Client: The target is a DUF3253 domain-containing protein from an unclassified Hoeflea.

Target sequence: MLRTVILELLAARAPGKSISPSEAARTLAGSDERQWSRLMKPLRAVAVEMAKAGELEMRRKNKVVDASSFRGVYRLALPASAPPVPVPADR

Starting nanobody: QVQLVESGGGLVQAGGSLRLSCAASGSRLRFYYVGWYRQAPGKQRELVAAISAFGDITYADSVKGRFTLSRDNAKNTVYLQMNSLKPEDTAVYYCNVKILDEYWGQGTQVTVSS

A model of the two together, with the target as the first chain:
């Protein structure tokens, strides 16, 4: 579920643009911070695995970072070298 | 373009039932937090019921036990079954989803006569 939602949100964003993990969390759980904040750890864990598999990049200040060694605010983006996986975002 | 279309509103006597539908196109609702809201004249819009991506459902206290939210993923539709309707349930009902941007339907009028 989390991987699929991350990919769908990235596909809905313009190529080269990123999303925040809190945007993904809110789309899954709504705007109540007590509910969506619980998703931040599992979202990071899924994003790390996706980054290791080459499915996305984790970025800070618009630079790709090592998923295992950074701290602080990050964003998710499709890799610049890979075509996006098609989703029905442009119907 | 994500589009949401509400239907199923109308005029009903107190104690009656209606089922509202929110059909979506341009996105699959099963992955997102989807809410039903209502707005009566002169009042602020309020959350009525919502379903998370994980199937967790929240109801406003004023509708618990009378309203049931459900989702049909094959039809990409969320339903609100409204039973034991009261005049104070009279409002325009909207469905809402936030997928990067916020999307609302046009609304469907529910009128409950005494």
């Amino acid at each position: 579920m989390l991987r699929t939602v991350i990919l769908e949100l990235l596909a809905a964003r313009a190529p080269g643009k990123s999303i925040s993990p809190s945007e993904a969390a809110r789309t899954l759980a709504g705007s109540d911070e007590r509910q969506w904040s619980r998703l931040m750890k599992p979202l990071r864990a899924v994003a790390v695995e996706m980054a290791k598999a080459g499915e996305l990049e984790m970025r800070r200040k618009n630079k790709v970072v090592d998923a295992s060694s950074f701290r602080g605010v990050y964003r998710l983006a499709l890799p610049a070298s890979a075509p996006p996986v098609p989703v029905p975002a442009d119907r | 373009q994500v589009q949401l279309v509400e239907s199923g509103g109308g005029l009903v006597q107190a104690g009656g039932s209606l089922r509202l539908s929110c059909a979506a196109s341009g996105s699959r609702l099963r992955f997102y937090y989807v809410g039903w809201y209502r707005q009566a004249p002169g009042k602020q819009r309020e959350l009525v019921a919502a379903i998370s991506a994980f199937g967790d459902i929240t109801y406003a206290d004023s509708v618990k036990g009378r309203f049931t939210l459900s989702r049909d993923n094959a039809k990409n539709t969320v339903y609100l079954q409204m039973n034991s309707l009261k005049p104070e349930d009279t409002a325009v009902y909207y469905c809402n989803v936030k997928i990067l941007d916020e999307y609302w339907g046009q609304g469907t009028q529910v009128t409950v006569s005494s």

Consultant: All structures and binding effects here are model predictions, and experiments might show something different.

Client: Numbering sequentially, the first mutant has F31I and K98D. The binder's F31 in CDR1 rests on target T4, V5 and E8, and K98 in CDR3 hydrogen-bonds to the T27 backbone. Tell me if the pair compromises binding.

Consultant: Yes, predicted binding is compromised, and no reliable pose emerges. Either the lost ring or the reversed charge could be responsible. The starting design remains our template.

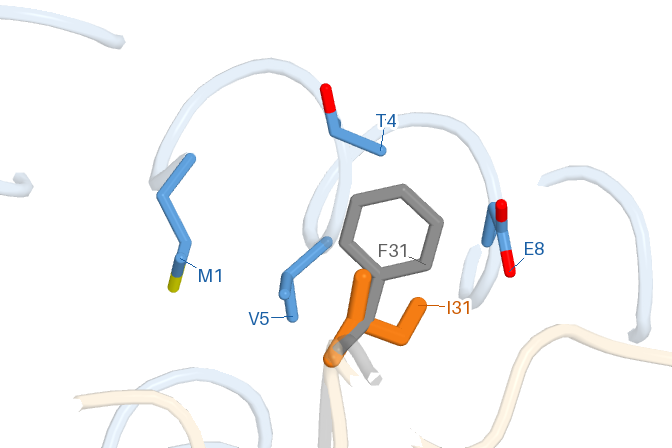
F31I near target T4, V5 and E8, with the old side chain gray, the new one orange and target residues blue. Only one of the repeated predictions is pictured each time, with dashes for its possible hydrogen bonds; the text goes by what most predictions agree on, which may be fewer bonds.

Client: S52 in CDR2 only grazes target L28 and A29. Is binding lost with S52R?

Consultant: Yes, predicted binding declines. With no dependable pose the cause is unclear, and the template stays.

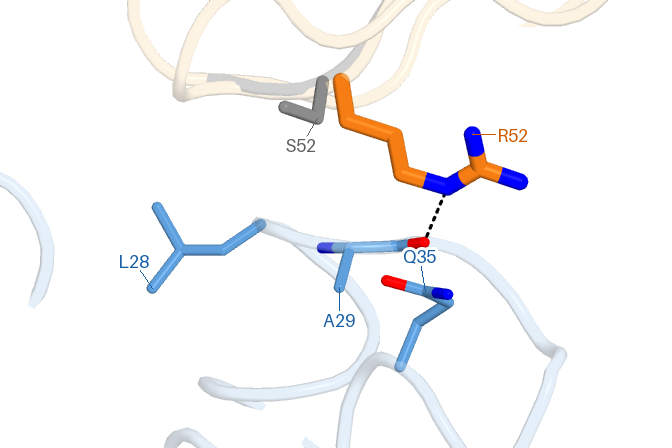
S52R beside target L28, A29 and Q35.

Client: Now S52R comes with K98L, replacing the lysine that bonds to target T27. After both, how well does this binder bind?

Consultant: Probably far better than before, so this becomes the template. R52 hydrogen-bonds to the A29 backbone and lies against A29 and Q35. L98 makes backbone hydrogen bonds with T27 and meets G30 and S31, though binder R28 loses its salt bridge to E8. Since S52R alone does worse, K98L makes the difference, by itself or in partnership. Leucine may fit against that target loop without the cost of burying a charge.

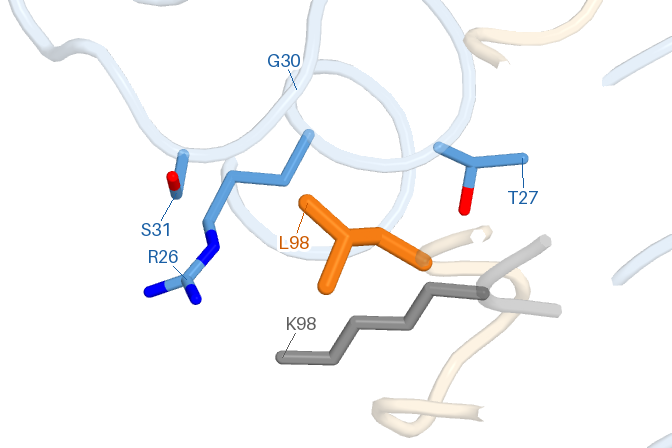
K98L with target R26, T27, G30 and S31.

Client: Y32 in CDR1 contacts target V5, T27 and L28 and hydrogen-bonds to E8, while F54 in CDR2 touches M1. Tell me if Y32A with F54L compromises binding.

Consultant: Yes, severely in the prediction, with no credible pose. Removing both rings probably strips away nonpolar contact, and alanine cannot bond to E8, but I can't divide the blame.

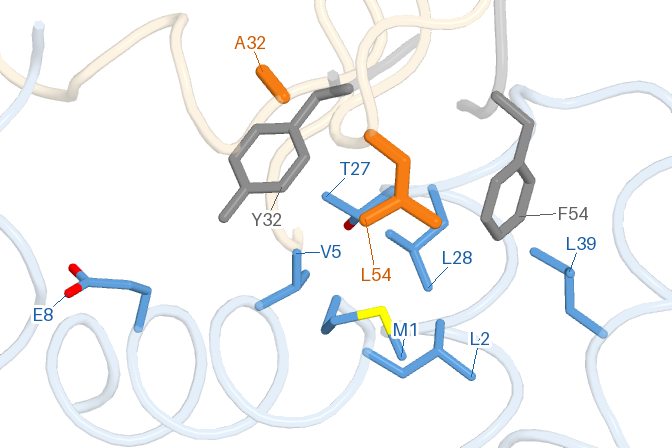
Y32A and F54L with target M1, V5, E8, T27 and L28.

Client: L100 in CDR3 sits against target L9, I19 and E23, with a backbone hydrogen bond to T27. Is binding lost with L100D plus Y32N, at the tyrosine that bonds to E8?

Consultant: Yes, predicted binding falls sharply, and the pose is uncertain. Aspartate would put a negative charge near hydrophobic residues and acidic E23, while asparagine lacks tyrosine's reach. Either could matter.

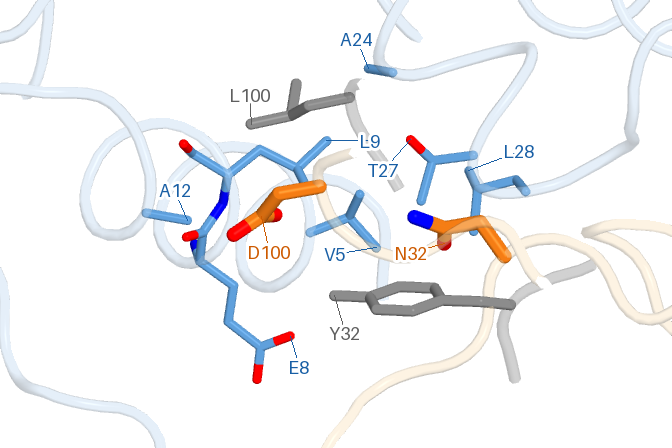
L100D and Y32N laid onto the template's pose, near target V5, E8, L9 and T27.

Client: Y33 in CDR1 pairs backbones with target T27 and covers A29 and G30. R52 bonds to A29 and touches Q35. After Y33N and R52A, how well does this binder bind?

Consultant: Probably much less well than before, with no trustworthy pose. Both edits shrink side chains around A29, which may leave that stretch uncovered.

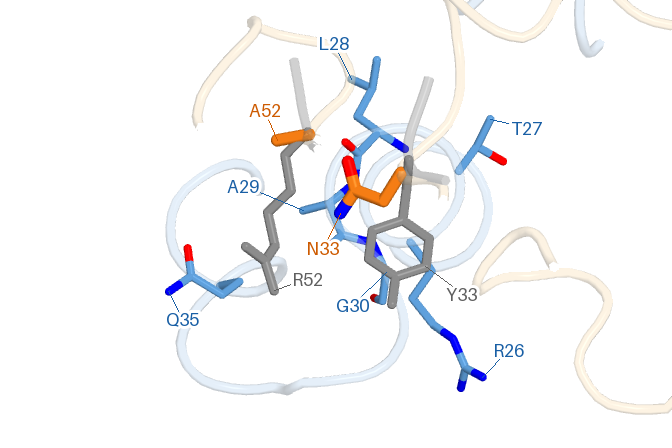
Y33N and R52A laid onto the template's pose, around target T27, A29, G30 and Q35.

Client: L98 has backbone bonds with target T27 and touches G30 and S31. Tell me if L98S compromises binding.

Consultant: Yes, predicted binding weakens. Serine keeps a backbone hydrogen bond to T27 but loses the other, along with the G30 and S31 contacts. Shedding lysine's charge seems insufficient here; leucine's bulk probably helps too.

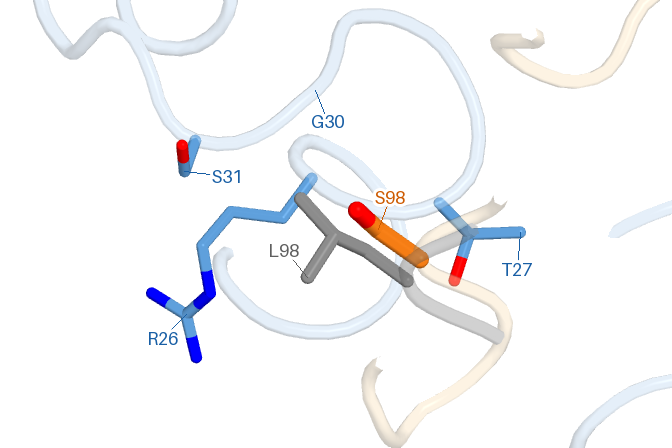
L98S with target R26, T27, G30 and S31.

Client: Is binding lost with L100Y, where leucine meets target L9, I19 and E23?

Consultant: Yes, the prediction is a steep decline, without a convincing pose. Tyrosine is larger and more rigid, and may not fit the space leucine occupies.

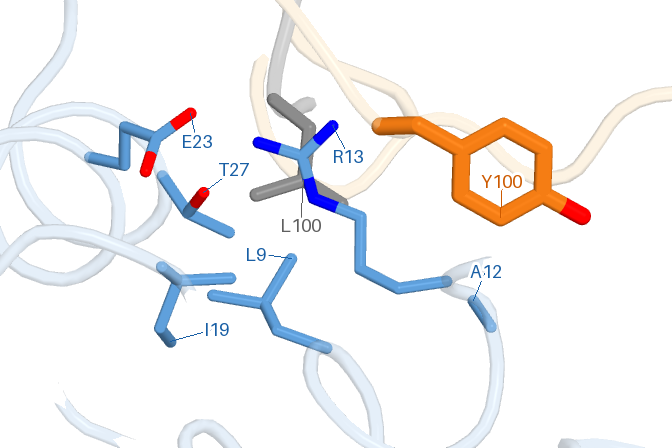
L100Y among target L9, R13, I19 and E23.

Client: L100F replaces that same leucine, alongside D56E in CDR2, where aspartate just brushes target Q35. After these, how well does this binder bind?

Consultant: Probably far less well than before. F100 touches L9, R13 and I19 but gives up E23 and the T27 bond, and E56 has no lasting contact. Binder L98 also loses its backbone pairing with T27, and I99 its contact there. The ring may push CDR3 away, consistent with L100Y, though D56E could contribute.

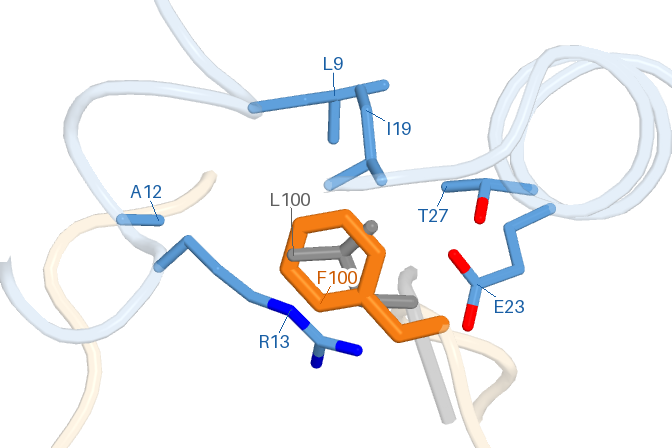
L100F among target L9, R13, I19 and T27.

Client: I99 in CDR3 leans on target T27. Tell me if I99Y compromises binding.

Consultant: It doesn't; it's predicted to strengthen it, giving us a new template. Y99 hydrogen-bonds to E8 and lies against E8 and L9. Tyrosine plausibly suits this helix by offering a ring for its nonpolar surface and a hydroxyl for its acid. Meanwhile, binder Y32 gains packing on E8 and F54 reaches L2, while F31 lets go of the target.

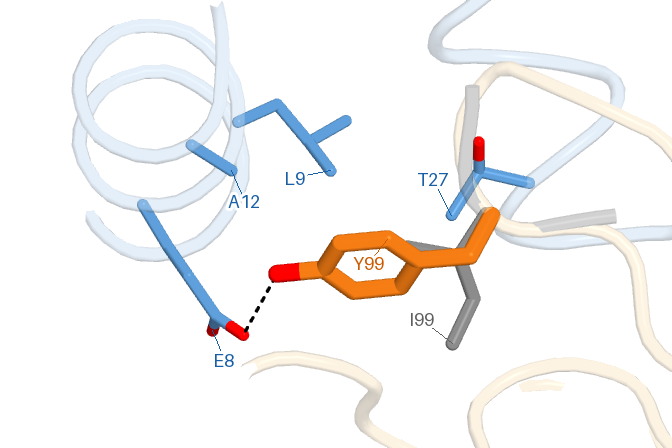
I99Y with target E8, L9, A12 and T27.

Client: R30 in CDR1 forms a salt bridge with target E8. Is binding lost with R30M?

Consultant: Yes, predicted binding drops. Methionine finds no steady contact and has no charge to pair with E8, which may explain it. R30 stays.

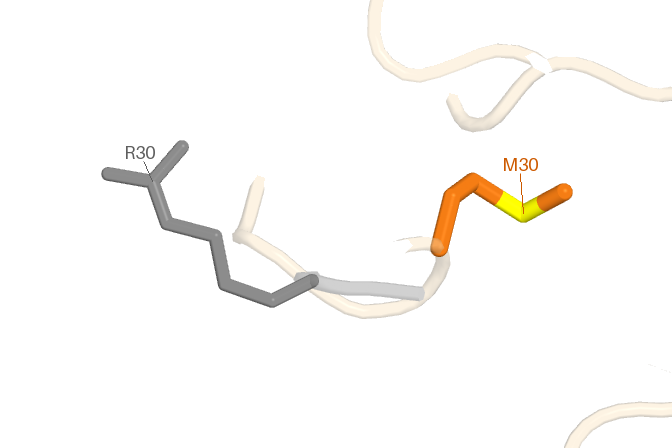
R30M with the old binder laid onto the new pose and no target residue close enough to draw.

Client: F54 now contacts target M1, L2 and L39, and L98 contacts R26, G30 and S31. After F54S and L98I, how well does this binder bind?

Consultant: Probably much worse than before, and no firm pose appears. Serine would leave a hydrophobic patch bare, while isoleucine branches closer to the backbone and may fit poorly. Their effects can't be separated.

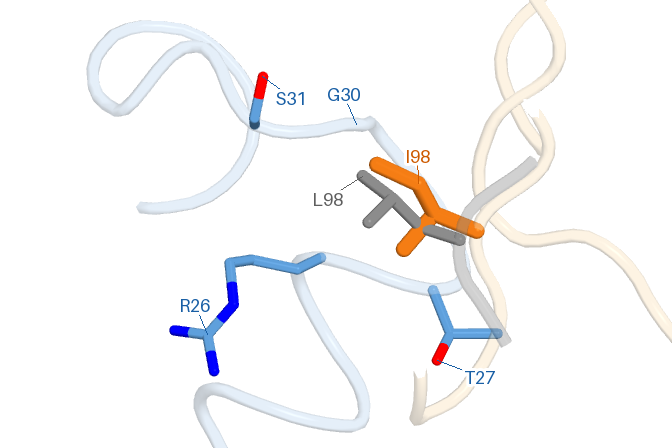
L98I laid onto the template's pose, beside target R26, T27, G30 and S31.

Client: Neither F31 nor D101 in CDR3 holds a steady target contact in this template. Tell me if F31L with D101E compromises binding.

Consultant: It doesn't; predicted binding improves, and both edits enter the template. Neither new residue touches the target consistently, and binder R30 even loses its salt bridge to E8. The contacts don't explain the gain, and neither edit can be credited alone.

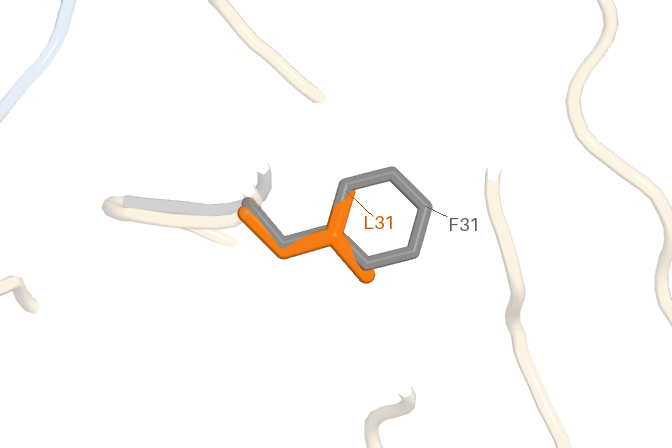
F31L, with no target residue close enough to draw.

Client: Y33 still pairs with target T27 and covers A29 and G30. Is binding lost with Y33N alone?

Consultant: Yes, predicted binding falls heavily, leaving no reliable pose even with R52 present. Asparagine could in principle make the same backbone bond, so the ring's cover of A29 and G30 probably matters.

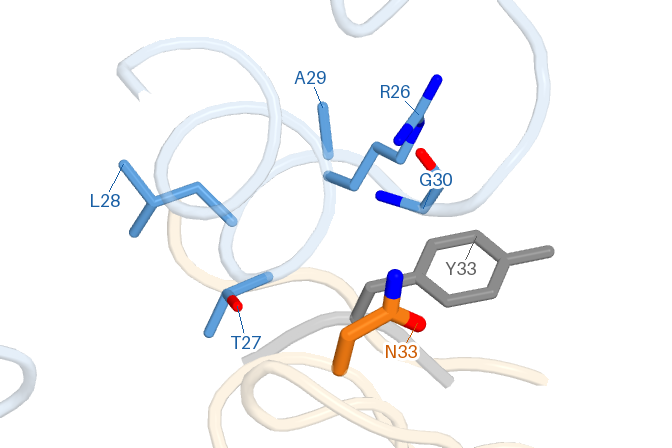
Y33N beside target T27, A29 and G30.

Client: L98 touches target R26 and G30, while L100 touches L9 and I19 and bonds to T27. After L98Y and L100T, how well does this binder bind?

Consultant: Probably far less well than before. Y98 keeps its neighbors and adds a hydrogen bond to S31, but T100 contacts only R13, and binder Y99 loses its bond to E8. Those losses likely outweigh the new bond, though neither edit is isolated.

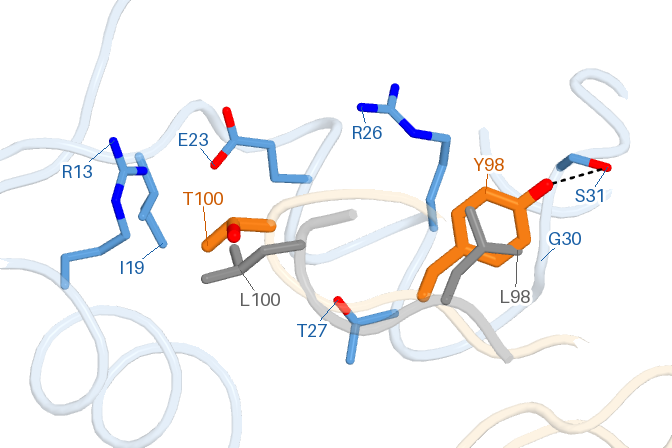
L100T and L98Y with target R13, I19, R26, G30 and S31.

Client: R52 bonds to the target's A29 backbone and touches Q35, which D56 only skims. Tell me if R52Q with D56Y compromises binding.

Consultant: No, predicted binding is intact, at about the same level, so the template stays. Q52 rests on A29 and hydrogen-bonds to Q35, Y56 scarcely reaches Q35, and binder F54 loses L39. One hydrogen bond may stand in for another, suggesting that a positive charge at 52 is dispensable in this pairing.

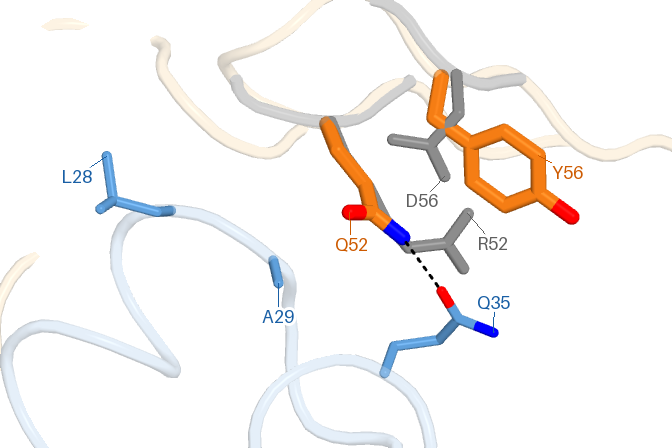
R52Q and D56Y near target L28, A29 and Q35.

Client: Is binding lost with Y33R, replacing the ring over target A29 and G30?

Consultant: Yes, the predicted decline is large, again without a dependable pose. Arginine is big but flexible and charged. Taken with Y33N, this suggests the site prefers a flat aromatic face.

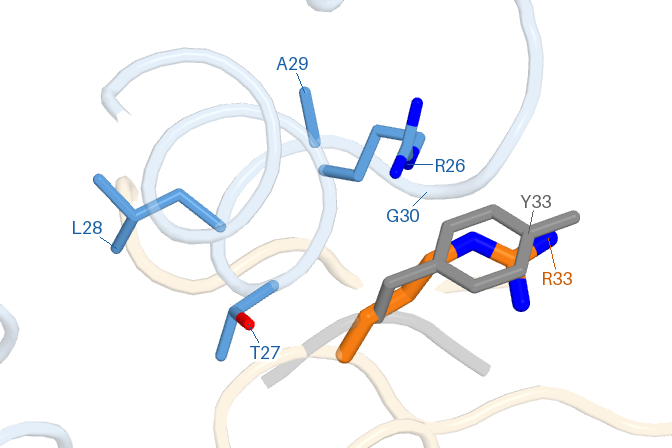
Y33R beside target R26, T27, A29 and G30.

Client: Which design is best overall?

Consultant: The template carrying F31L, S52R, K98L, I99Y and D101E. It is predicted to bind far better than the start, with moderate confidence in the interface.

Final sequence: QVQLVESGGGLVQAGGSLRLSCAASGSRLRLYYVGWYRQAPGKQRELVAAIRAFGDITYADSVKGRFTLSRDNAKNTVYLQMNSLKPEDTAVYYCNVLYLEEYWGQGTQVTVSS

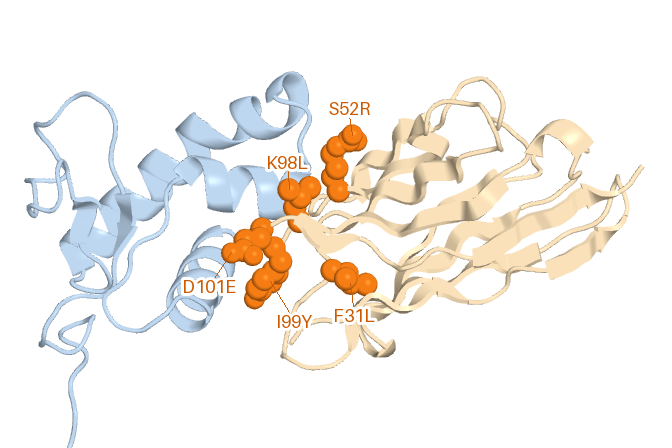
The final complex, with the target pale blue, the binder pale orange and side chains that differ from the start as orange spheres.

Client: What does this target want from a binder?

Consultant: The predictions favor a grip on target R26 through G30, with backbone hydrogen bonds from binder Y33 and L100 to T27, and from A53 to L28. Around these, they favor tyrosine at 33 over A29 and G30, leucine at 98 against R26 and G30, and leucine at 100 against L9 and I19. Position 52 suits a long hydrogen-bonding side chain, arginine or possibly glutamine.

On the first helix, they favor tyrosines at 32 and 99 bonding to E8, with F54 covering M1, L2 and L39, although 32 and 54 are only ever changed alongside other edits. They also favor R30 over methionine and, for unclear reasons, L31 with E101.

They disfavor asparagine or arginine at 33, serine at 98, R52 while K98 remains, and tyrosine at 100. Phenylalanine, aspartate and threonine at 100 also look unfavorable, on the weaker evidence of paired edits.